Fitting a small helical binder to an LcrH/SycD chaperone

Oily side chains gain from being buried together, while charged ones give up water reluctantly and need a partner in return. This site on the type III secretion chaperone LcrH/SycD from Bilophila presents both kinds, with helices bearing leucine, valine and methionine alongside lysine, arginine and acidic residues.

The target sequence: MTEQKRAAVEYTQEELETMVKAVLNGATIGDVCNVSQDMLESLYSLGYNLYTSGNYKDAETVFSGLCLYDHNDPRFWMGLAGSRQANGKYQEAVDAYGLCSAMGALASPVPLLQAGMCYLKMGDREKAQGAFVVALSMGEEGNPEHDAARGKASAMLAILEQAEK

The starting binder, 87 residues long: MSVQEMFSRIKELFREAIELLANGSWKSAKKLFRELLDEYIELLEFAKENYGGDSAEKIEKALRIAKKQRRDFEKAIEEDEEEEEER

Computed backbone of the complex, before any changes:
């Protein structure tokens, strides 16, 4: 790694304790380092453009950095998961979809629908069914995106049940 | 390494990583993210030993996530190296 050449920045013990407590209370590394929300949105746009251009490997890198900078933002975990899924990294995508769902306070069925789709690609029928069942219990009726995701989860469950026969 | 040194190192690595991403230097950015996570994990381990109590569960959760991210970056770097060998 590159050698550190900068002079040390001095902080009082009280300032250091405040910074550690902020991190422990849910502040992100981006907050501690005073990174503007505008900077994070610009990087998000970069990751999104890479993804829509089919450059899934580089999109994954940008979203991975975003998740490190702000681990509380479900959009960044969703972008990471989608990039991994498109790049065929299904278990890693499932892990990120799970964190996306948790950081979004379990409000949307979309991450777990997609985790179920990843499990199907991995050949893990039981975990796919489990993810689809959980997705059916999430979200709000009347929200078009949530309704569509639950509908797809239901259709996938029906397909899997038919294949058992 | 003191807490002050940990924070200074983290801030510098973070600034460098942003510049690498902006310039499209993806392989170098991944290596810097790995180093940043090493410093952050060390900070979290320090916090775990010195600021436990009510924060202990939050520290453990943050540490699990950071270690997972570190493993993911390590794997991505290894994949880059494998691709270079196969060219």
């Amino acid at each position: 790694m590159t050698e550190q050449k900068r002079a040390a920045v001095e902080y009082t013990q009280e300032e250091l304790e405040t910074m550690v407590k902020a991190v422990l209370n849910g502040a992100t590394i981006g907050d501690v380092c005073n990174v503007s929300q505008d900077m994070l949105e610009s990087l998000y746009s970069l990751g999104y453009n890479l993804y829509t251009s089919g450059n899934y490997k580089d999109a994954e890198t940008v979203f991975s950095g975003l998740c490190l900078y702000d681990h509380n933002d479900p959009r960044f975990w969703m972008g990471l998961a989608g990039s991994r899924q498109a790049n065929g990294k299904y278990q890693e995508a499932v892990d990120a979809y799970g964190l996306c769902s948790a950081m979004g306070a379990l409000a949307s069925p979309v991450p777990l629908l997609q985790a179920g789709m990843c499990y199907l690609k991995m050949g893990d029928r039981e975990k796919a069914q489990g993810a689809f069942v959980v997705a059916l219990s999430m979200g709000e009726e009347g929200n078009p995106e949530h309704d569509a995701a639950r509908g797809k989860a239901s259709a996938m469950l029906a397909i899997l049940e038919q294949a058992e026969k | 390494m003191s807490v002050q040194e940990m924070f200074s190192r983290i801030k510098e690595l973070f600034r460098e990583a942003i510049e690498l991403l902006a310039n499209g230097s993806w392989k170098s950015a991944k290596k810097l993210f790995r180093e940043l996570l090493d410093e952050y994990i060390e900070l979290l381990e320090f916090a775990k030993e010195n600021y436990g109590g009510d924060s202990a569960e939050k520290i453990e959760k943050a540490l699990r996530i950071a270690k997972k991210q570190r493993r993911d970056f390590e794997k991505a770097i290894e994949e880059d190296e494998e691709e270079e060998e196969e060219r």

All structures here are models, and every gain, loss or tie is a computational estimate, not a measurement. Each variant puts replacements into the template, the best binder so far.

What's the likely effect of Asp80Trp? A large loss in predicted binding. Asp80, in the binder's third helix, forms a salt bridge with target Lys57. Tryptophan removes that charge and adds a bulky ring, probably a poor match for this polar spot, though the variant yields no reliable model.

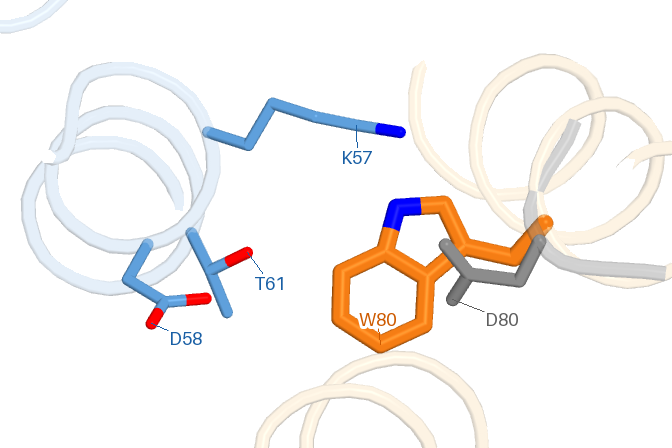
Asp80Trp near target Lys57, Asp58 and Thr61, with the old side chain gray, the new one orange and target residues blue. Only one of the repeated predictions is pictured each time, with dashes for its possible hydrogen bonds; a bond that most other predictions lack is treated as absent in the text.

Would Ala47Trp make the binder hold on more firmly? No, less firmly, the prediction says. Ala47, in the second helix, only grazes target Val20. The neighborhood is hydrophobic, but tryptophan may be too big for the space; its placement is uncertain.

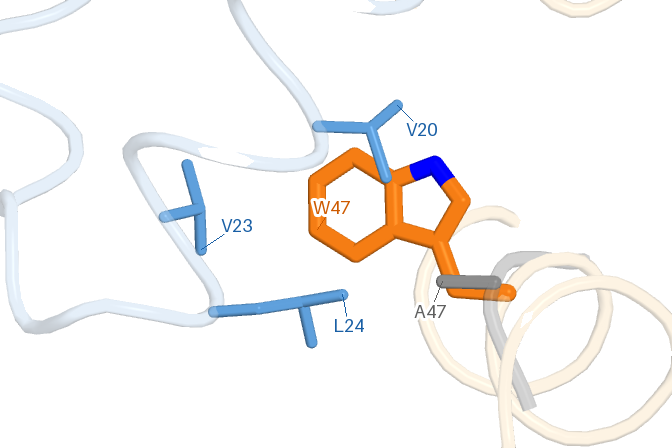
Ala47Trp with target Val20, Val23 and Leu24.

Is Glu79Gln a gain, a loss or a wash? A computed loss. Glu79, in the third helix, pairs with target Lys89. Glutamine is nearly the same shape but neutral, which suggests that the charge matters, although no dependable structure confirms it.

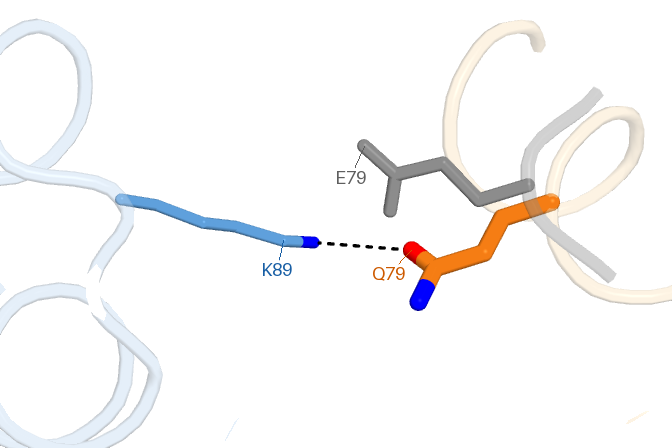
Glu79Gln beside target Lys89.

How is binding affected by Ile10Leu + Phe14Lys + Leu21Ala + Ile65Trp? It is predicted to fall sharply. In the first helix, Ile10 brushes the target, Phe14 rests against target Ile29, Cys33, Val35 and Tyr69, and Leu21 meets target Leu43 and Val62. Ile65, in the third, touches target Trp77. Burying a charge and shrinking a leucine could both hurt, but the four changes cannot be separated.

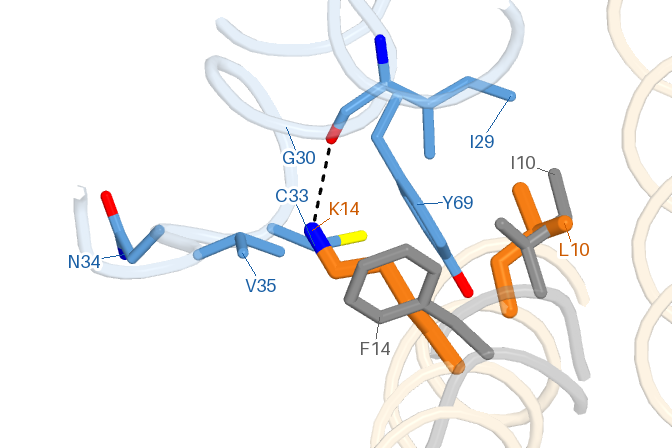
Phe14Lys and Ile10Leu near target Ile29, Cys33, Val35 and Tyr69.

What should we expect from Glu79Pro? A large predicted loss. Like glutamine, proline gives up the salt bridge to target Lys89. It also lacks the backbone NH that a helix needs, which may explain the steeper drop.

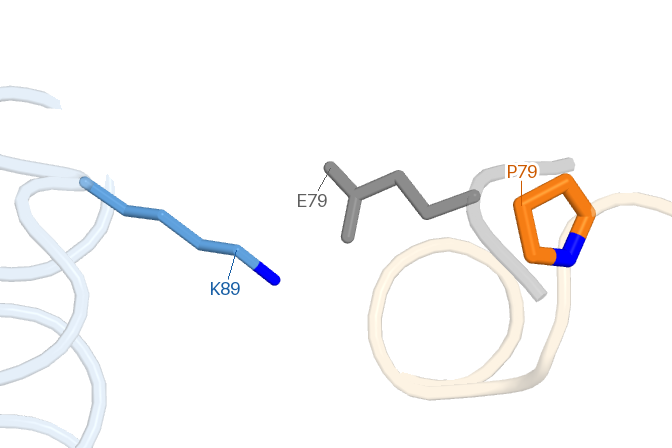
Glu79Pro beside target Lys89.

Would Gln4His + Ala17Arg + Leu43Val + Tyr51Leu tighten the grip? No, the computed grip is far weaker. Gln4, near the binder's start, touches target Leu16, and Tyr51, in a loop, touches target Glu17. Ala17 skims target Tyr69, while binder Leu43 has no consistent partner. Arginine might crowd the interface, but with no trustworthy model the cause stays open.

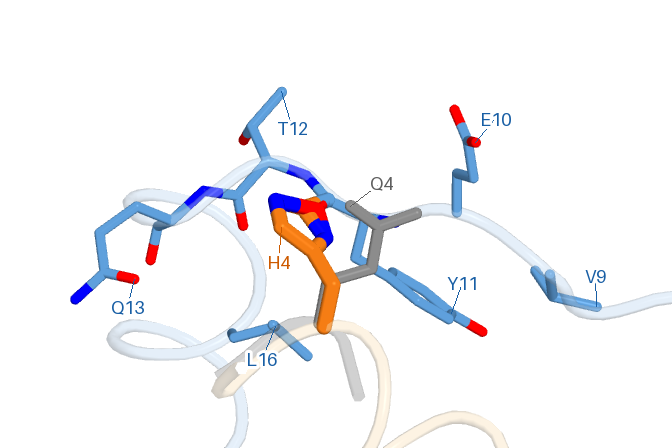
Gln4His near target Tyr11, Gln13 and Leu16.

Does Lys30Gln come out ahead, behind or level? Behind, in predicted binding. Lys30, in the second helix, lies against target Thr61 and close to target Lys57. Removing one of two neighboring positive charges would ordinarily ease repulsion, so the contacts do not explain this result.

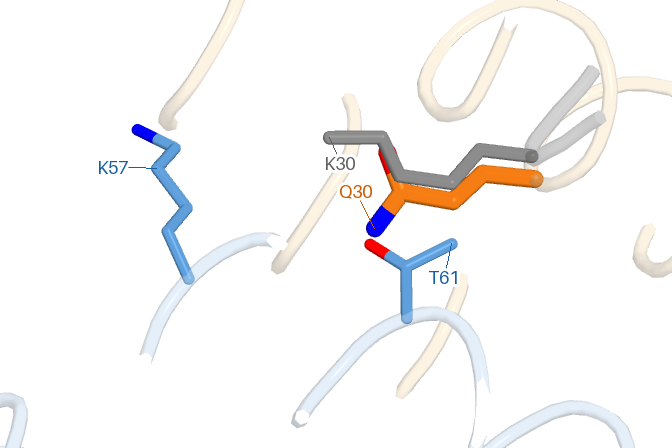
Lys30Gln with target Lys57 and Thr61.

How does binding respond to Phe7Val + Ile10Leu + Lys30Glu + Glu83Gly? With a steep computed decline. Phe7, in the first helix, covers target Met19, Val20 and Val32, and valine has much less reach. Glu30 could in principle attract target Lys57, but glycine at 83 removes an existing bridge to it. These changes and the subtler one at 10 cannot be judged individually.

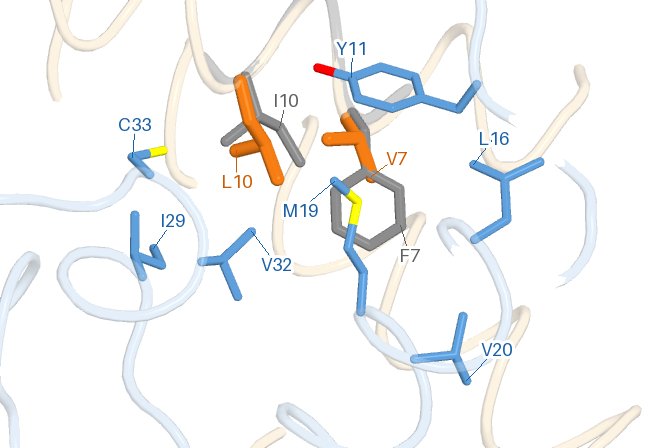
Phe7Val and Ile10Leu near target Met19, Val20, Ile29 and Val32.

What is Tyr40Trp likely to do? It gives a large gain in predicted binding. Tyr40, in the second helix, contacts target Val23 and Ile29. Tryptophan keeps both and adds target Thr28 and Val32, so its broader ring seems to fill this mostly nonpolar patch better. Although binder Gln4 loses touch with target Leu16, this variant becomes the template.

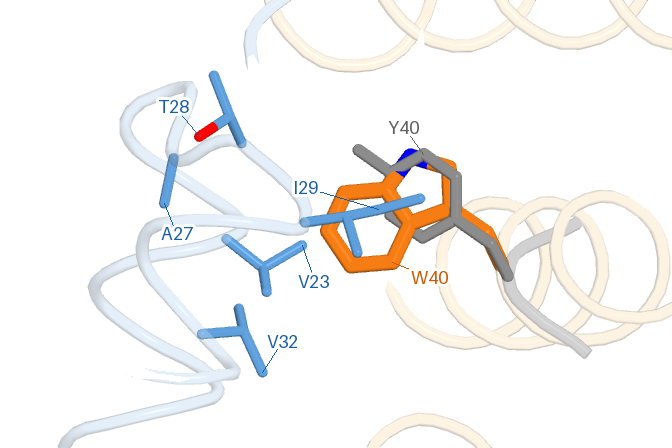
Tyr40Trp among target Val23, Thr28, Ile29 and Val32.

Would the binder hold more firmly with Phe7Asn + Phe14Lys + Glu19Lys + Trp26Arg? No, far less firmly by prediction. Binder Glu19 has no regular contact, but Phe7 and Phe14 sit on hydrophobic target surface. Trp26, in the second helix, lies across target Leu50, Thr61 and Val62 and hydrogen-bonds to target Asp58. Trading three aromatic rings for polar groups plausibly strips away much of the packing.

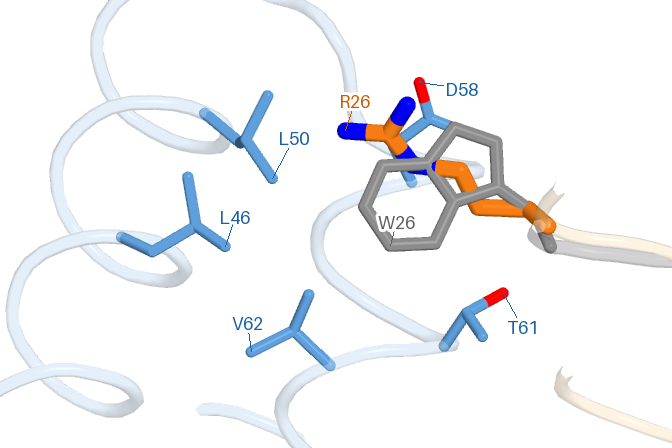
Trp26Arg near target Leu50, Asp58, Thr61 and Val62.

Gain, loss or wash for Gln4Lys + Leu21Phe + Gln69Arg + Lys75Gln? A large computed loss. In this template, Gln4 hydrogen-bonds to the backbone of target Val9 and Tyr11, and Gln69 to that of target Cys67. Lys75 pairs with target Glu92, and Leu21 fits against target Leu43 and Val62. Disturbed polar contacts or an oversized ring could be responsible; no credible model distinguishes them.

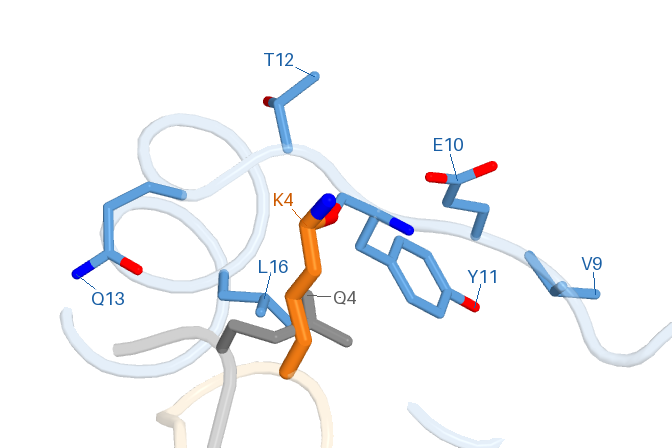
Gln4Lys near target Val9, Glu10 and Tyr11.

How is binding affected by Ala47Leu + Tyr51Phe? It is predicted to improve. Ala47 now touches only target Leu24, whereas leucine also reaches target Val20 and Val23, apparently fitting where tryptophan did not. Phe51 keeps the tyrosine's contacts with target Val20 and Leu24, minus a hydroxyl that this oily patch may not need. Binder Gln4 also regains target Leu16. The pair shares the credit and enters the template.

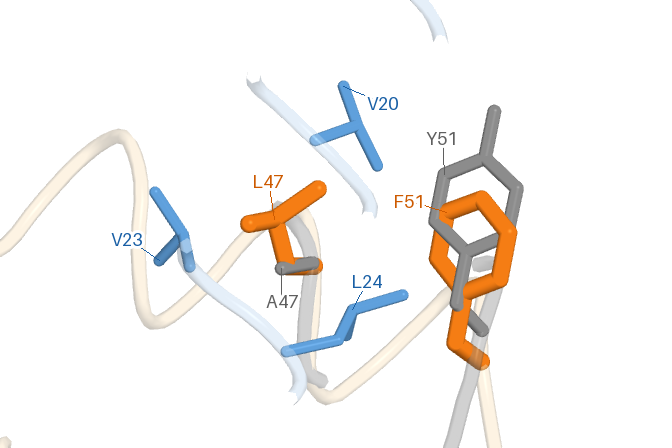
Tyr51Phe and Ala47Leu against target Val20, Val23 and Leu24.

What's the likely effect of Ser8Val? No real change in predicted binding. Ser8, in the first helix, hydrogen-bonds to the backbone of target Val9, while valine instead nestles against target Val9 and Tyr11. The two interactions seem to be worth about the same, and the template keeps serine.

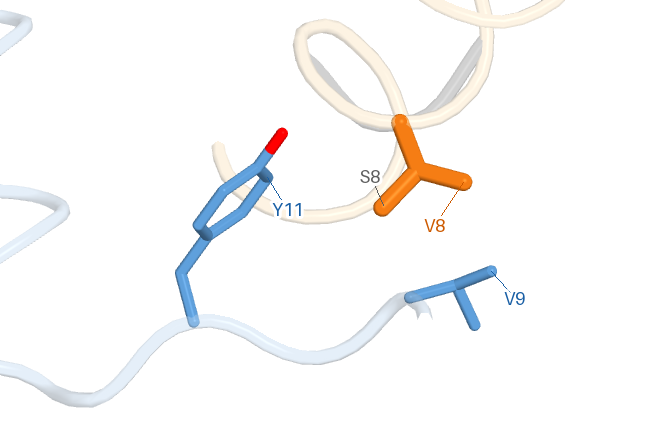
Ser8Val with target Val9 and Tyr11.

Would Gln4Arg + Phe33Met + Ala62Val + Lys68Met give a firmer hold? Yes, the computed hold is firmer. Arg4 keeps the backbone hydrogen bond to target Tyr11 but drops the one to Val9. Met33, in the second helix, retains target Gly65 and Leu68 while giving up Tyr69. In the third helix, Val62 reaches target His71, where alanine had no stable contact, and Met68 exchanges a salt bridge with target Asp95 for packing against target Trp77 and Leu99.

Nearby contacts shift too, with binder Leu47 losing target Val20. The added nonpolar contact along the third helix may outweigh such losses, but no replacement is tested alone. All four join the template.

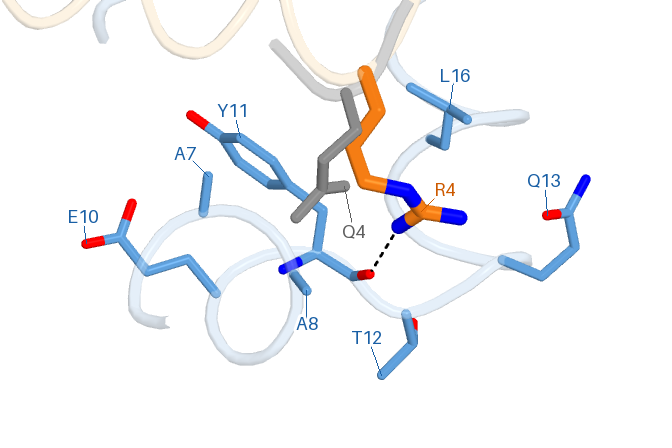
Gln4Arg near target Glu10, Tyr11 and Leu16.

Is Phe7Arg + Ser55Thr a gain, a loss or a wash? A large predicted loss. Phe7 touches target Leu16, Met19, Val20, Val23 and Val32, and arginine keeps only Met19. Binder Arg4 and Lys11 also lose their hydrogen bonds to target Tyr11, though Phe14 picks up some packing. Since Thr55 meets target Leu24 just as serine did, the charge placed in a hydrophobic patch is the likelier cause.

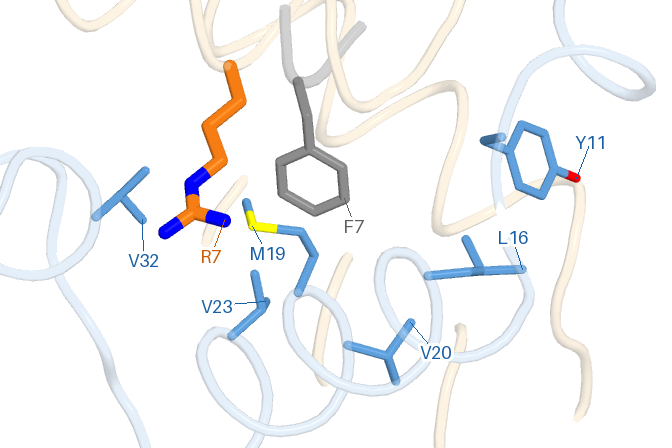
Phe7Arg among target Leu16, Met19, Val20, Val23 and Val32.

How does binding fare with Phe7Ala + Phe14Trp + Leu36Trp + Gln69Phe? It drops steeply in the prediction. Alanine removes the ring at 7. Tryptophans add bulk where Phe14 meets target Cys33, Val35 and Tyr69 and where Leu36 meets target Ile29 and Leu68. Phe69 cannot make glutamine's hydrogen bond to target Cys67. A cavity combined with crowding is plausible, but no convincing complex emerges.

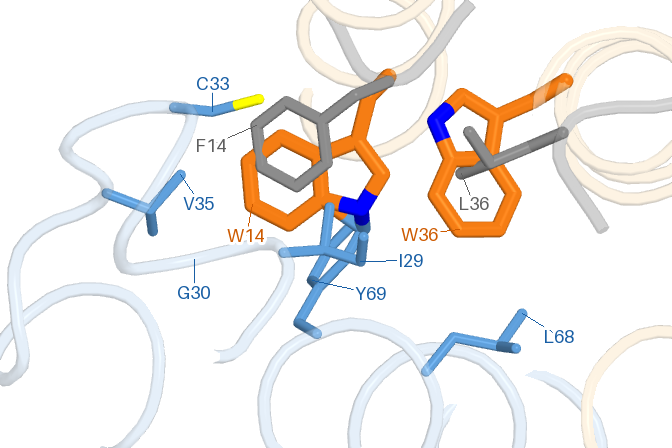
Phe14Trp and Leu36Trp near target Ile29, Cys33, Val35, Leu68 and Tyr69.

The best design overall carries Gln4Arg + Phe33Met + Tyr40Trp + Ala47Leu + Tyr51Phe + Ala62Val + Lys68Met. Its interface is modelled with confidence, and its predicted binding is far better than the starting binder's.

Its sequence: MSVREMFSRIKELFREAIELLANGSWKSAKKLMRELLDEWIELLEFLKENFGGDSAEKIEKVLRIAKMQRRDFEKAIEEDEEEEEER

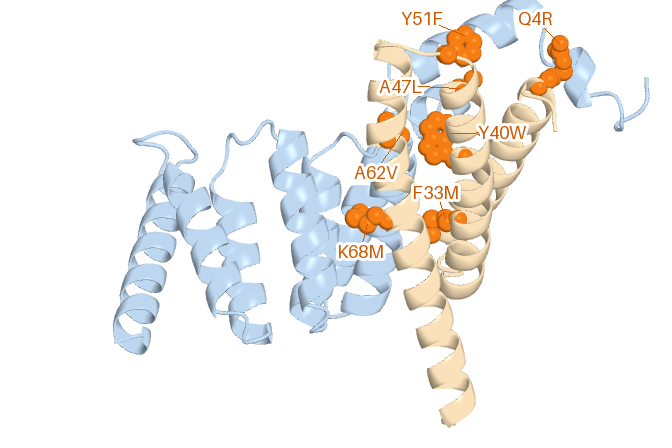
The final complex, with the target pale blue, the binder pale orange and side chains that differ from the start as orange spheres.

The predictions favor broad, well-fitted hydrophobic contact with this target. The clearest case is tryptophan at binder position 40, against target Val23, Ile29 and Val32. Phe7, Phe14, Leu21 and Trp26 also carry the modelled interface and look worth keeping, though they were only changed in combinations. Leu47 with Phe51 suits the patch around target Val23 and Leu24, and Val62 and Met68, as part of a group, extend the packing to target His71, Trp77 and Leu99.

Among the polar contacts, the models favor acids at binder positions 79 and 80, facing target Lys89 and Lys57, and lysine over glutamine at 30. They argue against charged or small side chains at 7, lysine at 14, tryptophan at 47 or 80, and proline at 79.